Q: A phenylalanine sits on a loop of this target, right beside an aspartate. The target is a DUF1579 domain-containing protein from unclassified Acidobacteriota, and the design is a 65-residue minibinder.

Target: MFSVQSLVILAIFWGQFPASGAAEARAHSWFGTWKLNPAKSTANPDSQVKRTTVKIEPWGEGLKVVYDMVGVRGGVTHMEWTGKFDGMDYPVQGVDFVLTHAYRRTGDRSYEITVKVDGSLAATASVVISPDGRTLTSVTTERNPQGRTLQTTSVYEKQ

Starting binder: MSLGFIFNKFEKALESGDKDALRKALKMWYQMTSYEPDFDVDDLDDEELEEFLEEMEEEYERYLS

A model of the two together, with the target as the first chain:
Amino acid sequence: MFSVQSLVILAIFWGQFPASGAAEARAHSWFGTWKLNPAKSTANPDSQVKRTTVKIEPWGEGLKVVYDMVGVRGGVTHMEWTGKFDGMDYPVQGVDFVLTHAYRRTGDRSYEITVKVDGSLAATASVVISPDGRTLTSVTTERNPQGRTLQTTSVYEKQ
Amino acid sequence: MSLGFIFNKFEKALESGDKDALRKALKMWYQMTSYEPDFDVDDLDDEELEEFLEEMEEEYERYLS
């Protein structure tokens, strides 16, 4: 006959696997569909863009990132990136110039993107997912023509 | 989203007077901002091209502020 201690051990084991197994299968907190929140982001006075959505999903041993932007005149920009967290340059599809992103994981809820245009460094972005998994914040660092460091913040909400 | 690399290309093209580089930079801007022009950038005359580039620079300057 099992002791009370044996039942406690089994309960602890069950408690270590949350009932929301879908949340654990999405333990990489950046997976999901993310919509730009302009009110929390660096102001972009360009009235041409109404909505930006980023979808991040598992893809083989890596990930696929799909960007959809909708302009006020009905224009659509659709970009796709497929690659790995290996620091290697992979092409962004959907634009008429050479654009590459390289992803490197920096923590359990964070990673860095190196952006190159025509093989030259254009920007780096530091991405952090909030502890509750509901907010993705990207801080992009680039230089303007005067050599000043510029930082912009893009805050996305999980859909 | 980084747009600064486009602004750098615009400034370089403006300093050199390279009209092909200006048109390319304008096309990149339209792609990255989802602007759907009802015209062909390659058909813009010099006055039209300069007007659109001025609008882009004003937009970016507001972004920097």
């Amino acid at each position: 006959m099992f002791s009370v201690q044996s039942l406690v051990i089994l309960a602890i084991f069950w408690g270590q696997f949350p009932a929301s197994g879908a949340a654990e299968a999405r333990a990489h907190s950046w997976f999901g569909t993310w919509k730009l929140n302009p009110a929390k982001s660096t102001a972009n006075p360009d009235s041409q863009v109404k909505r930006t959505t980023v979808k991040i999903e598992p893809w083989g041993e890596g990930l696929k990132v799909v960007y959809d932007m909708v302009g006020v005149r009905g224009g659509v920009t659709h970009m796709e990136w497929t690659g790995k967290f290996d620091g290697m340059d992979y092409p962004v599809q959907g634009v008429d110039f050479v654009l590459t992103h390289a992803y490197r994981r920096t923590g359990d809820r964070s990673y860095e993107i190196t952006v190159k245009v025509d093989g030259s460094l254009a920007a780096t972005a530091s991405v952090v997912i909030s502890p509750d998994g509901r907010t993705l914040t990207s801080v992009t660092t680039e230089r303007n023509p005067q050599g000043r460091t510029l930082q912009t913040t893009s805050v996305y909400e999980k859909q | 989203m980084s747009l600064g690399f486009i602004f750098n290309k615009f400034e370089k093209a403006l300093e050199s007077g390279d009209k092909d580089a200006l048109r390319k930079a304008l096309k990149m801007w339209y792609q990255m901002t989802s602007y759907e022009p009802d015209f062909d950038v390659d058909d813009l005359d010099d006055e039209e091209l300069e007007e659109f580039l001025e609008e882009m620079e004003e937009e970016y300057e507001r972004y920097l502020s």

How do they meet?

A: That residue, the target's Phe97, lies against binder Phe5, Met28 and Met32, while its neighbour Asp96 hydrogen-bonds to binder Gln31. Every structure and effect here is predicted; nothing comes from measurement. Each mutant carries swaps in the binder and is compared with the baseline, the best design so far.

Q: Rank Leu3→Met + Phe5→Leu against the baseline: which binds more strongly?

A: The baseline is predicted to. In helix 1, Leu3 only grazes target Glu142, but Phe5 rests on target Phe97, Val117 and Ala122. Leucine may cover that nonpolar patch less well, though the mutant cannot be placed reliably and neither swap is isolated.

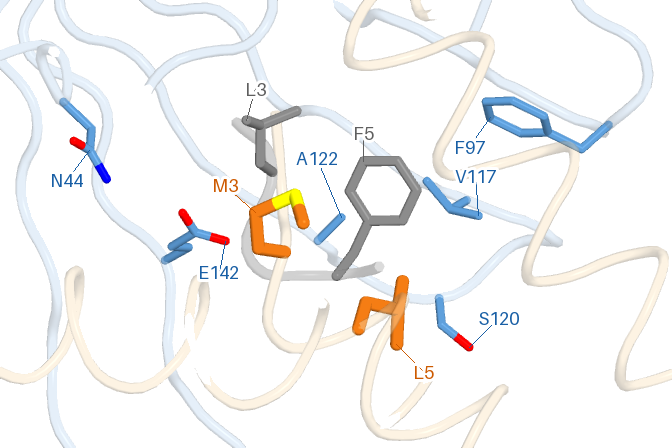
Phe5→Leu + Leu3→Met near target Phe97, Val117 and Glu142, with old side chains gray, new ones orange and target residues blue. Each close-up shows one of several predicted models, with close polar atoms joined by dashes; only those that persist from model to model count as bonds in the text.

Q: What does Ser34→Asp + Tyr63→Leu do to binding?

A: It severely impairs predicted binding. Ser34, in a binder loop, hydrogen-bonds to target Met69 and Thr77; Tyr63, in helix 3, bonds to target Thr152 and covers Ala43 through Pro45. No trustworthy pose emerges, so burying a charge and losing a ring are only possible causes.

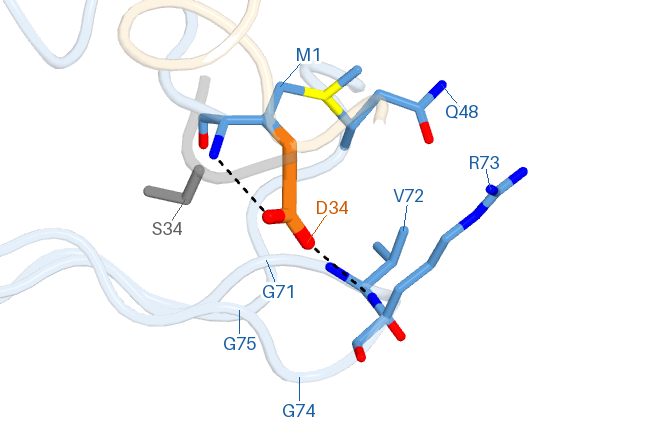
Ser34→Asp with target Gln48, Gly71, Arg73 and Gly75.

Q: I can only afford mutants that improve binding. Does Ser34→Ala + Glu59→Met qualify?

A: It qualifies; computed binding goes up, and this becomes the baseline. Ala34 trades serine's hydrogen bonds for packing against target Met69, Val70 and Val76, plausible company for a methyl group. In helix 3, position 59 moves from target Pro45 to Asp46, which also gains a salt bridge with binder Arg62. Either swap could be responsible.

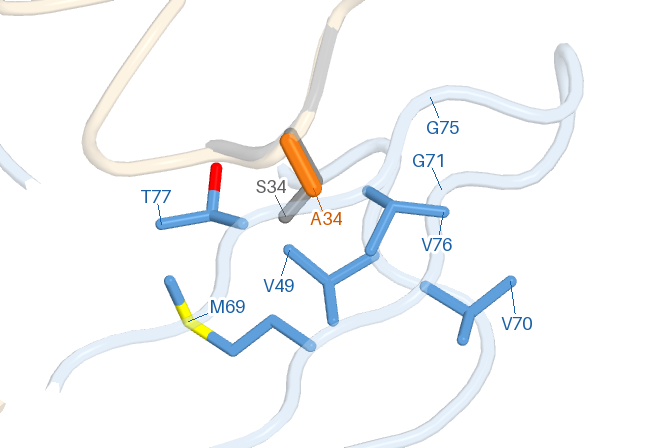
Ser34→Ala with target Met69, Val70, Val76 and Thr77.

Q: Does Ser2→Ile + Ala34→Gly + Arg62→Lys show enhanced affinity?

A: No, predicted affinity is diminished, and the binder shifts. Ile2, in the opening loop, reaches target Phe97 and Ala122, but Gly34 hardly meets target Met69, and Lys62 drops the bridge to target Asp46. Losing alanine's packing may outweigh the gains.

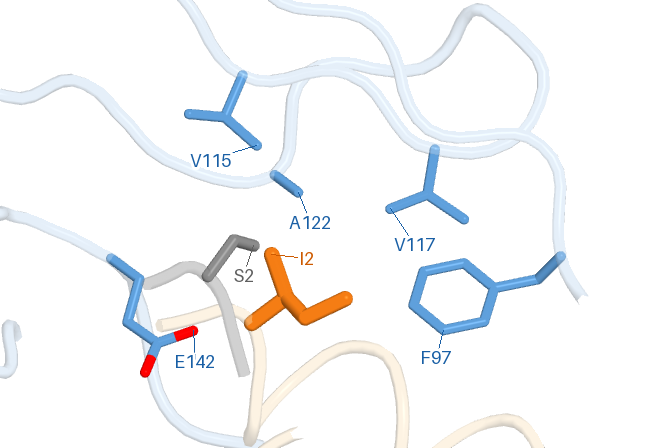
Ser2→Ile near target Phe97, Ala122 and Glu142, with the old binder laid onto the new pose.

Q: After Met1→Gln + Phe5→Tyr + Tyr35→Phe, does binding go down?

A: No, it stays level in the model. Gln1 gives up target Met69 and Met79, while Tyr5 keeps phenylalanine's partners. Loop residue Phe35 still lies against target Gln48 and Arg73 without the hydrogen bond to the latter, suggesting that hydroxyl is dispensable.

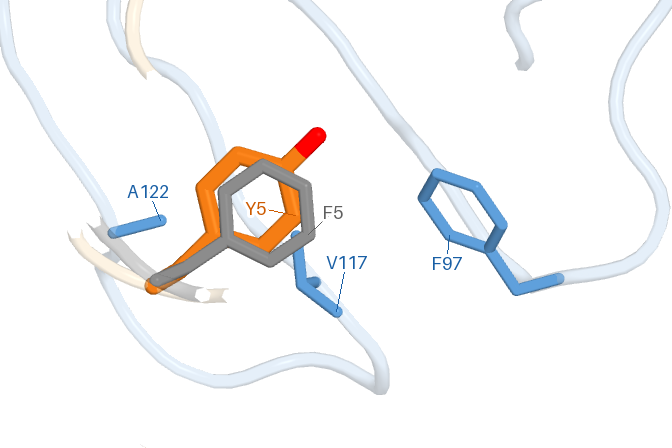
Phe5→Tyr with target Phe97, Val117 and Ala122.

Q: Which binds more strongly, Gln31→His + Met32→Trp or the baseline?

A: The baseline, by a wide predicted margin. In helix 2, Gln31 hydrogen-bonds to both backbone and side chain of target Asp96, and Met32 nestles against target Met79 and Phe97. Bulky rings may not fit there, but the mutant's placement is too uncertain to tell.

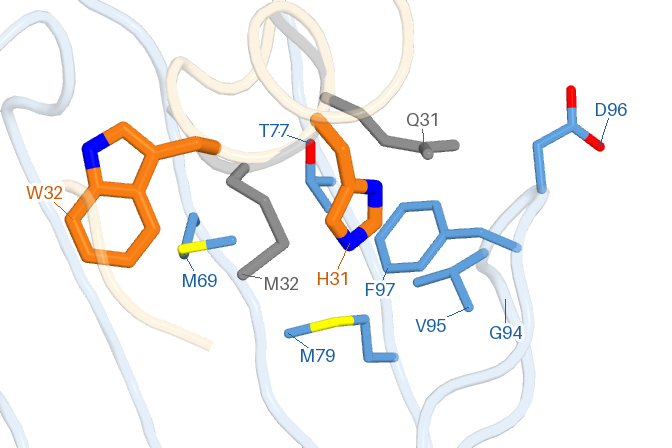
Gln31→His + Met32→Trp with target Met79, Asp96 and Phe97.

Q: Explain what Leu3→Glu + Gln31→Tyr does to binding.

A: It impairs modelled binding. Glu3 gains a hydrogen bond to target Asn44. Tyr31 keeps its backbone bond to target Thr77 and lies along Val95 through Phe97, but loses glutamine's bonds to target Asp96. Extra packing seems a poor substitute for them.

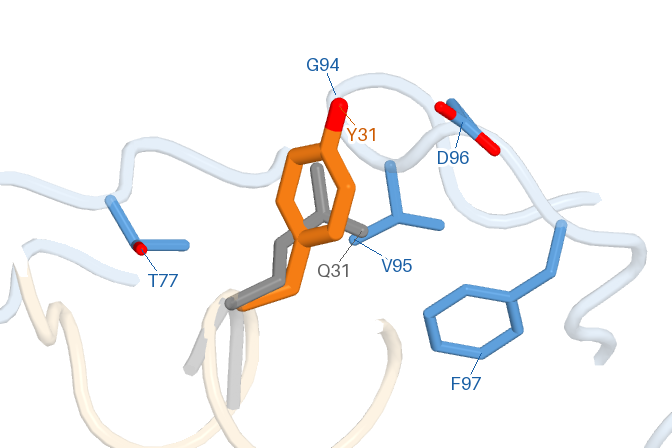
Gln31→Tyr with target Thr77, Val95, Asp96 and Phe97.

Q: Does Leu3→Val + Ala34→Lys qualify as an improvement?

A: It doesn't; predicted binding is flat. Val3 makes a backbone bond to target Glu142. Lys34 stretches across target Gln48, Val49 and Met69 and bonds to Thr77, while some contacts elsewhere disappear. Position 34 apparently has room for a long, flexible side chain.

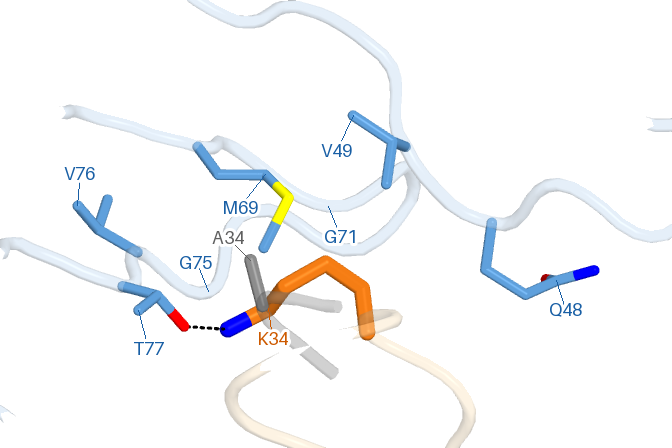
Ala34→Lys with target Gln48, Val49, Met69 and Thr77.

Q: Is affinity enhanced with Glu11→Gln + Arg62→His?

A: No, computed affinity is comparable. Gln11, in helix 1, leans on target Pro145 as glutamate does. His62 loses the salt bridge to target Asp46, which suggests that this pairing contributes little.

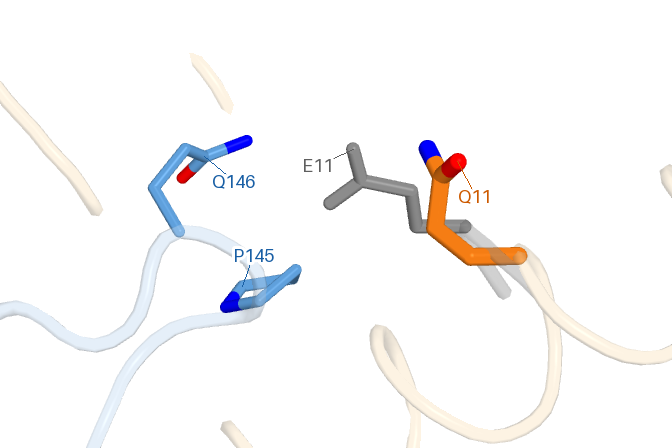
Glu11→Gln with target Pro145 and Gln146.

Q: Does binding fall after Glu36→Val + Arg62→Asn?

A: No, it is expected to stay level. Val36 loses the binder loop's backbone bond to target Arg73 and only brushes Gly75, while Asn62 lets go of target Asp46. Neither original charge appears essential.

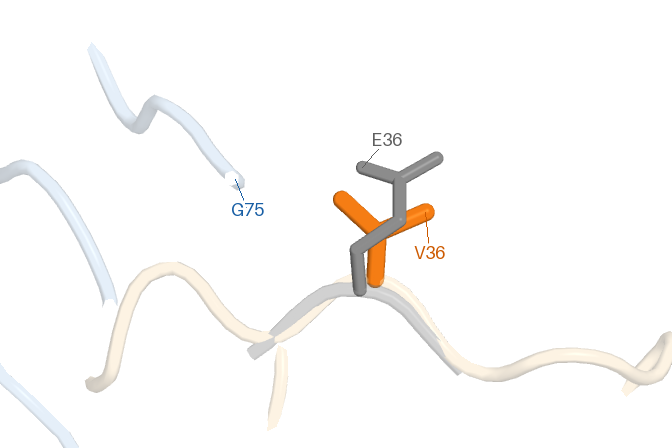
Glu36→Val with target Gly75.

Q: How does Ser2→Val + Asn8→Gln + Tyr35→Thr rank against the baseline?

A: They look equivalent in the prediction. Val2 exchanges a hydrogen bond to target Glu142 for nonpolar contact with Val115, Val117 and Ala122. Gln8 loses the bond to target Arg143's backbone, and Thr35 leaves target Arg73. Gains and losses may cancel.

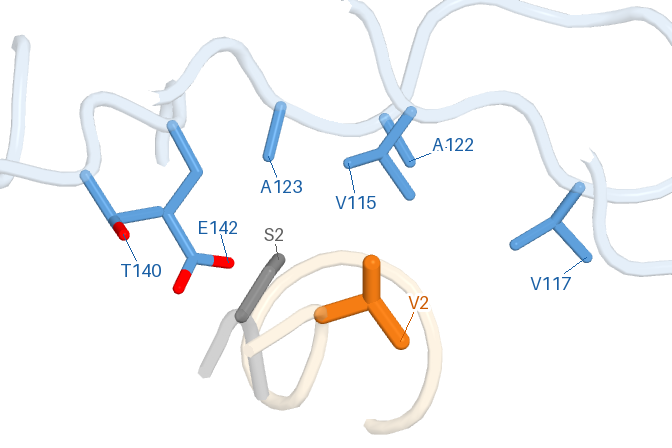
Ser2→Val with target Val115, Val117, Ala122 and Glu142.

Q: What effect does Leu3→Met + Glu11→Pro have?

A: It leaves predicted binding unchanged. Position 3 remains peripheral, Pro11 only skims target Pro145, and binder Tyr63 changes partners. Proline often disrupts helices, and the contacts don't explain why it is tolerated here.

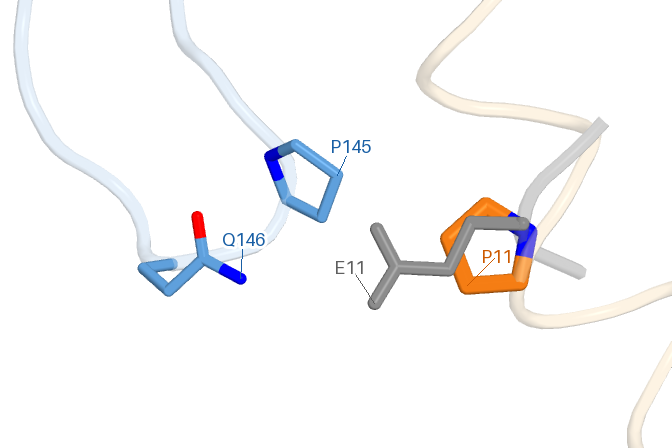
Glu11→Pro with target Pro145 and Gln146.

Q: On a budget reserved for improvements, does Gln31→Ser + Met32→Leu + Tyr35→Phe qualify?

A: It doesn't; modelled binding goes down. Leu32 and Phe35 keep their packing partners, but the short Ser31 retains only the backbone bond to target Thr77. Losing target Val95 and Asp96 is the likeliest cause, although that swap is not isolated.

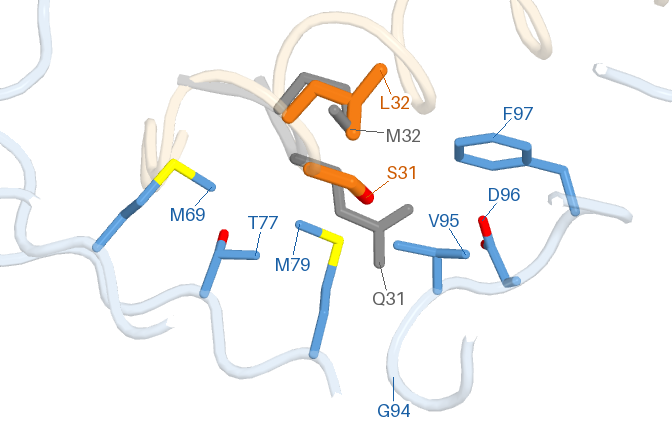
Gln31→Ser + Met32→Leu with target Thr77, Met79, Asp96 and Phe97.

Q: Does Ser2→Ile + Phe52→Arg + Arg62→Lys enhance affinity over the baseline?

A: Yes, predicted affinity is greatly enhanced, making this the new baseline. Ile2 lightly touches target Leu99, Val115, Val117 and Ala122. Lys62 replaces the bridge to target Asp46 with a backbone bond to Asn44, and binder Lys24 gains a salt bridge to target Asp118. Position 52 has no lasting target contact before or after.

The earlier mutant with Ile2 and Lys62 loses ground, so keeping Ala34, adding Arg52 or both presumably make the difference. The contacts alone don't explain so large a gain.

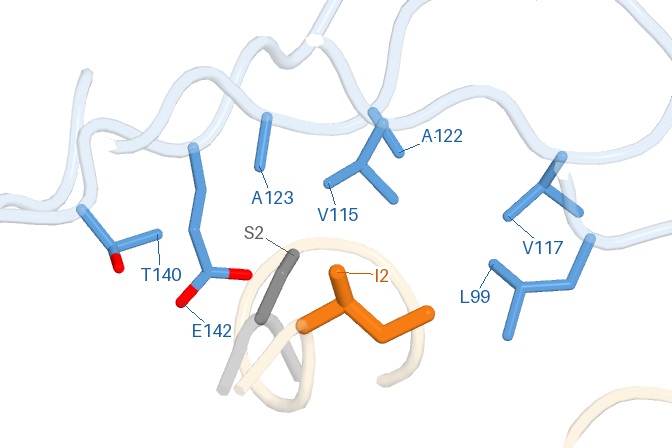
Ser2→Ile with target Leu99, Val115, Val117 and Ala122.

Q: After Asn8→Ser + Tyr60→Lys, does binding drop?

A: No, computed binding rises instead, and both swaps join the baseline. Asn8 by now only grazes target Asn144, and Ser8 does little more. Lys60, in helix 3, gives up tyrosine's faint contact with target Gln48 and Leu150. The benefit may be indirect: binder Ile2 settles against target Phe97, and binder Met59 against target Asp46.

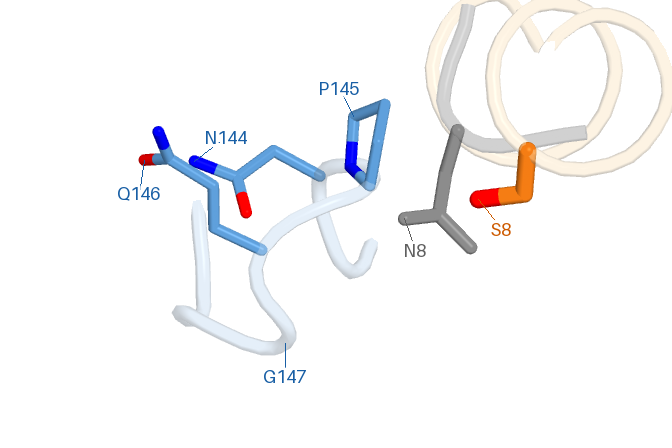
Asn8→Ser with target Asn144, Pro145 and Gln146.

Q: Rank Ile2→Ala + Ala34→Ser against the baseline.

A: The baseline is predicted to bind far more strongly. Ala2 loses the packing against target Phe97 and Ala122. Ser34 bonds to target Thr77 but surrenders the packing against Met69, Val70 and Val76. Both swaps remove nonpolar contact, so they may share the blame.

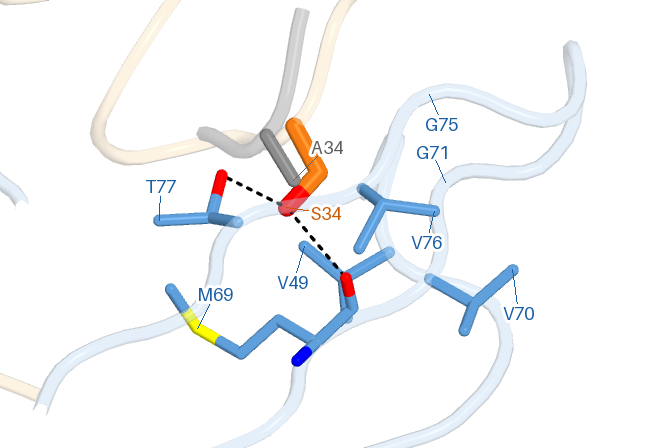
Ala34→Ser with target Met69, Val70, Val76 and Thr77.

Q: Which design comes out best overall?

A: The one carrying Ser2→Ile + Asn8→Ser + Ser34→Ala + Phe52→Arg + Glu59→Met + Tyr60→Lys + Arg62→Lys. It is predicted to bind far better than the start, with a confidently modelled interface.

Its sequence: MILGFIFSKFEKALESGDKDALRKALKMWYQMTAYEPDFDVDDLDDEELEERLEEMEEMKEKYLS

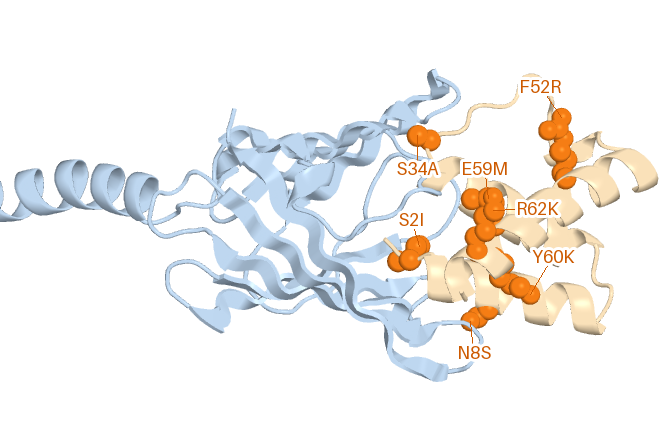
The whole final complex, target pale blue and binder pale orange, with side chains that differ from the start as orange spheres.

Q: So what does this target want from a binder?

A: The predictions favor nonpolar cover for target Phe97, Val117, Ala122 and Met79, supplied by binder Ile2, Met28, Met32 and an aromatic ring at position 5. Beside that, they favor glutamine at 31, whose amide pairs with target Asp96, and alanine at 34 against target Met69, Val70 and Val76, though lysine is tolerated. The backbone of binder Leu3 and Gly4 holds target Glu142, while binder Phe7, Tyr63 and Leu64 gather around target Pro145.

Binder positions 11, 35, 36 and 62 look permissive. Because the swaps come in groups, individual roles remain inferences, but the predictions argue against replacing Gln31, putting tryptophan at 32, removing the rings at 5 or 63, trimming Ile2 to alanine, or placing aspartate, glycine or serine at 34.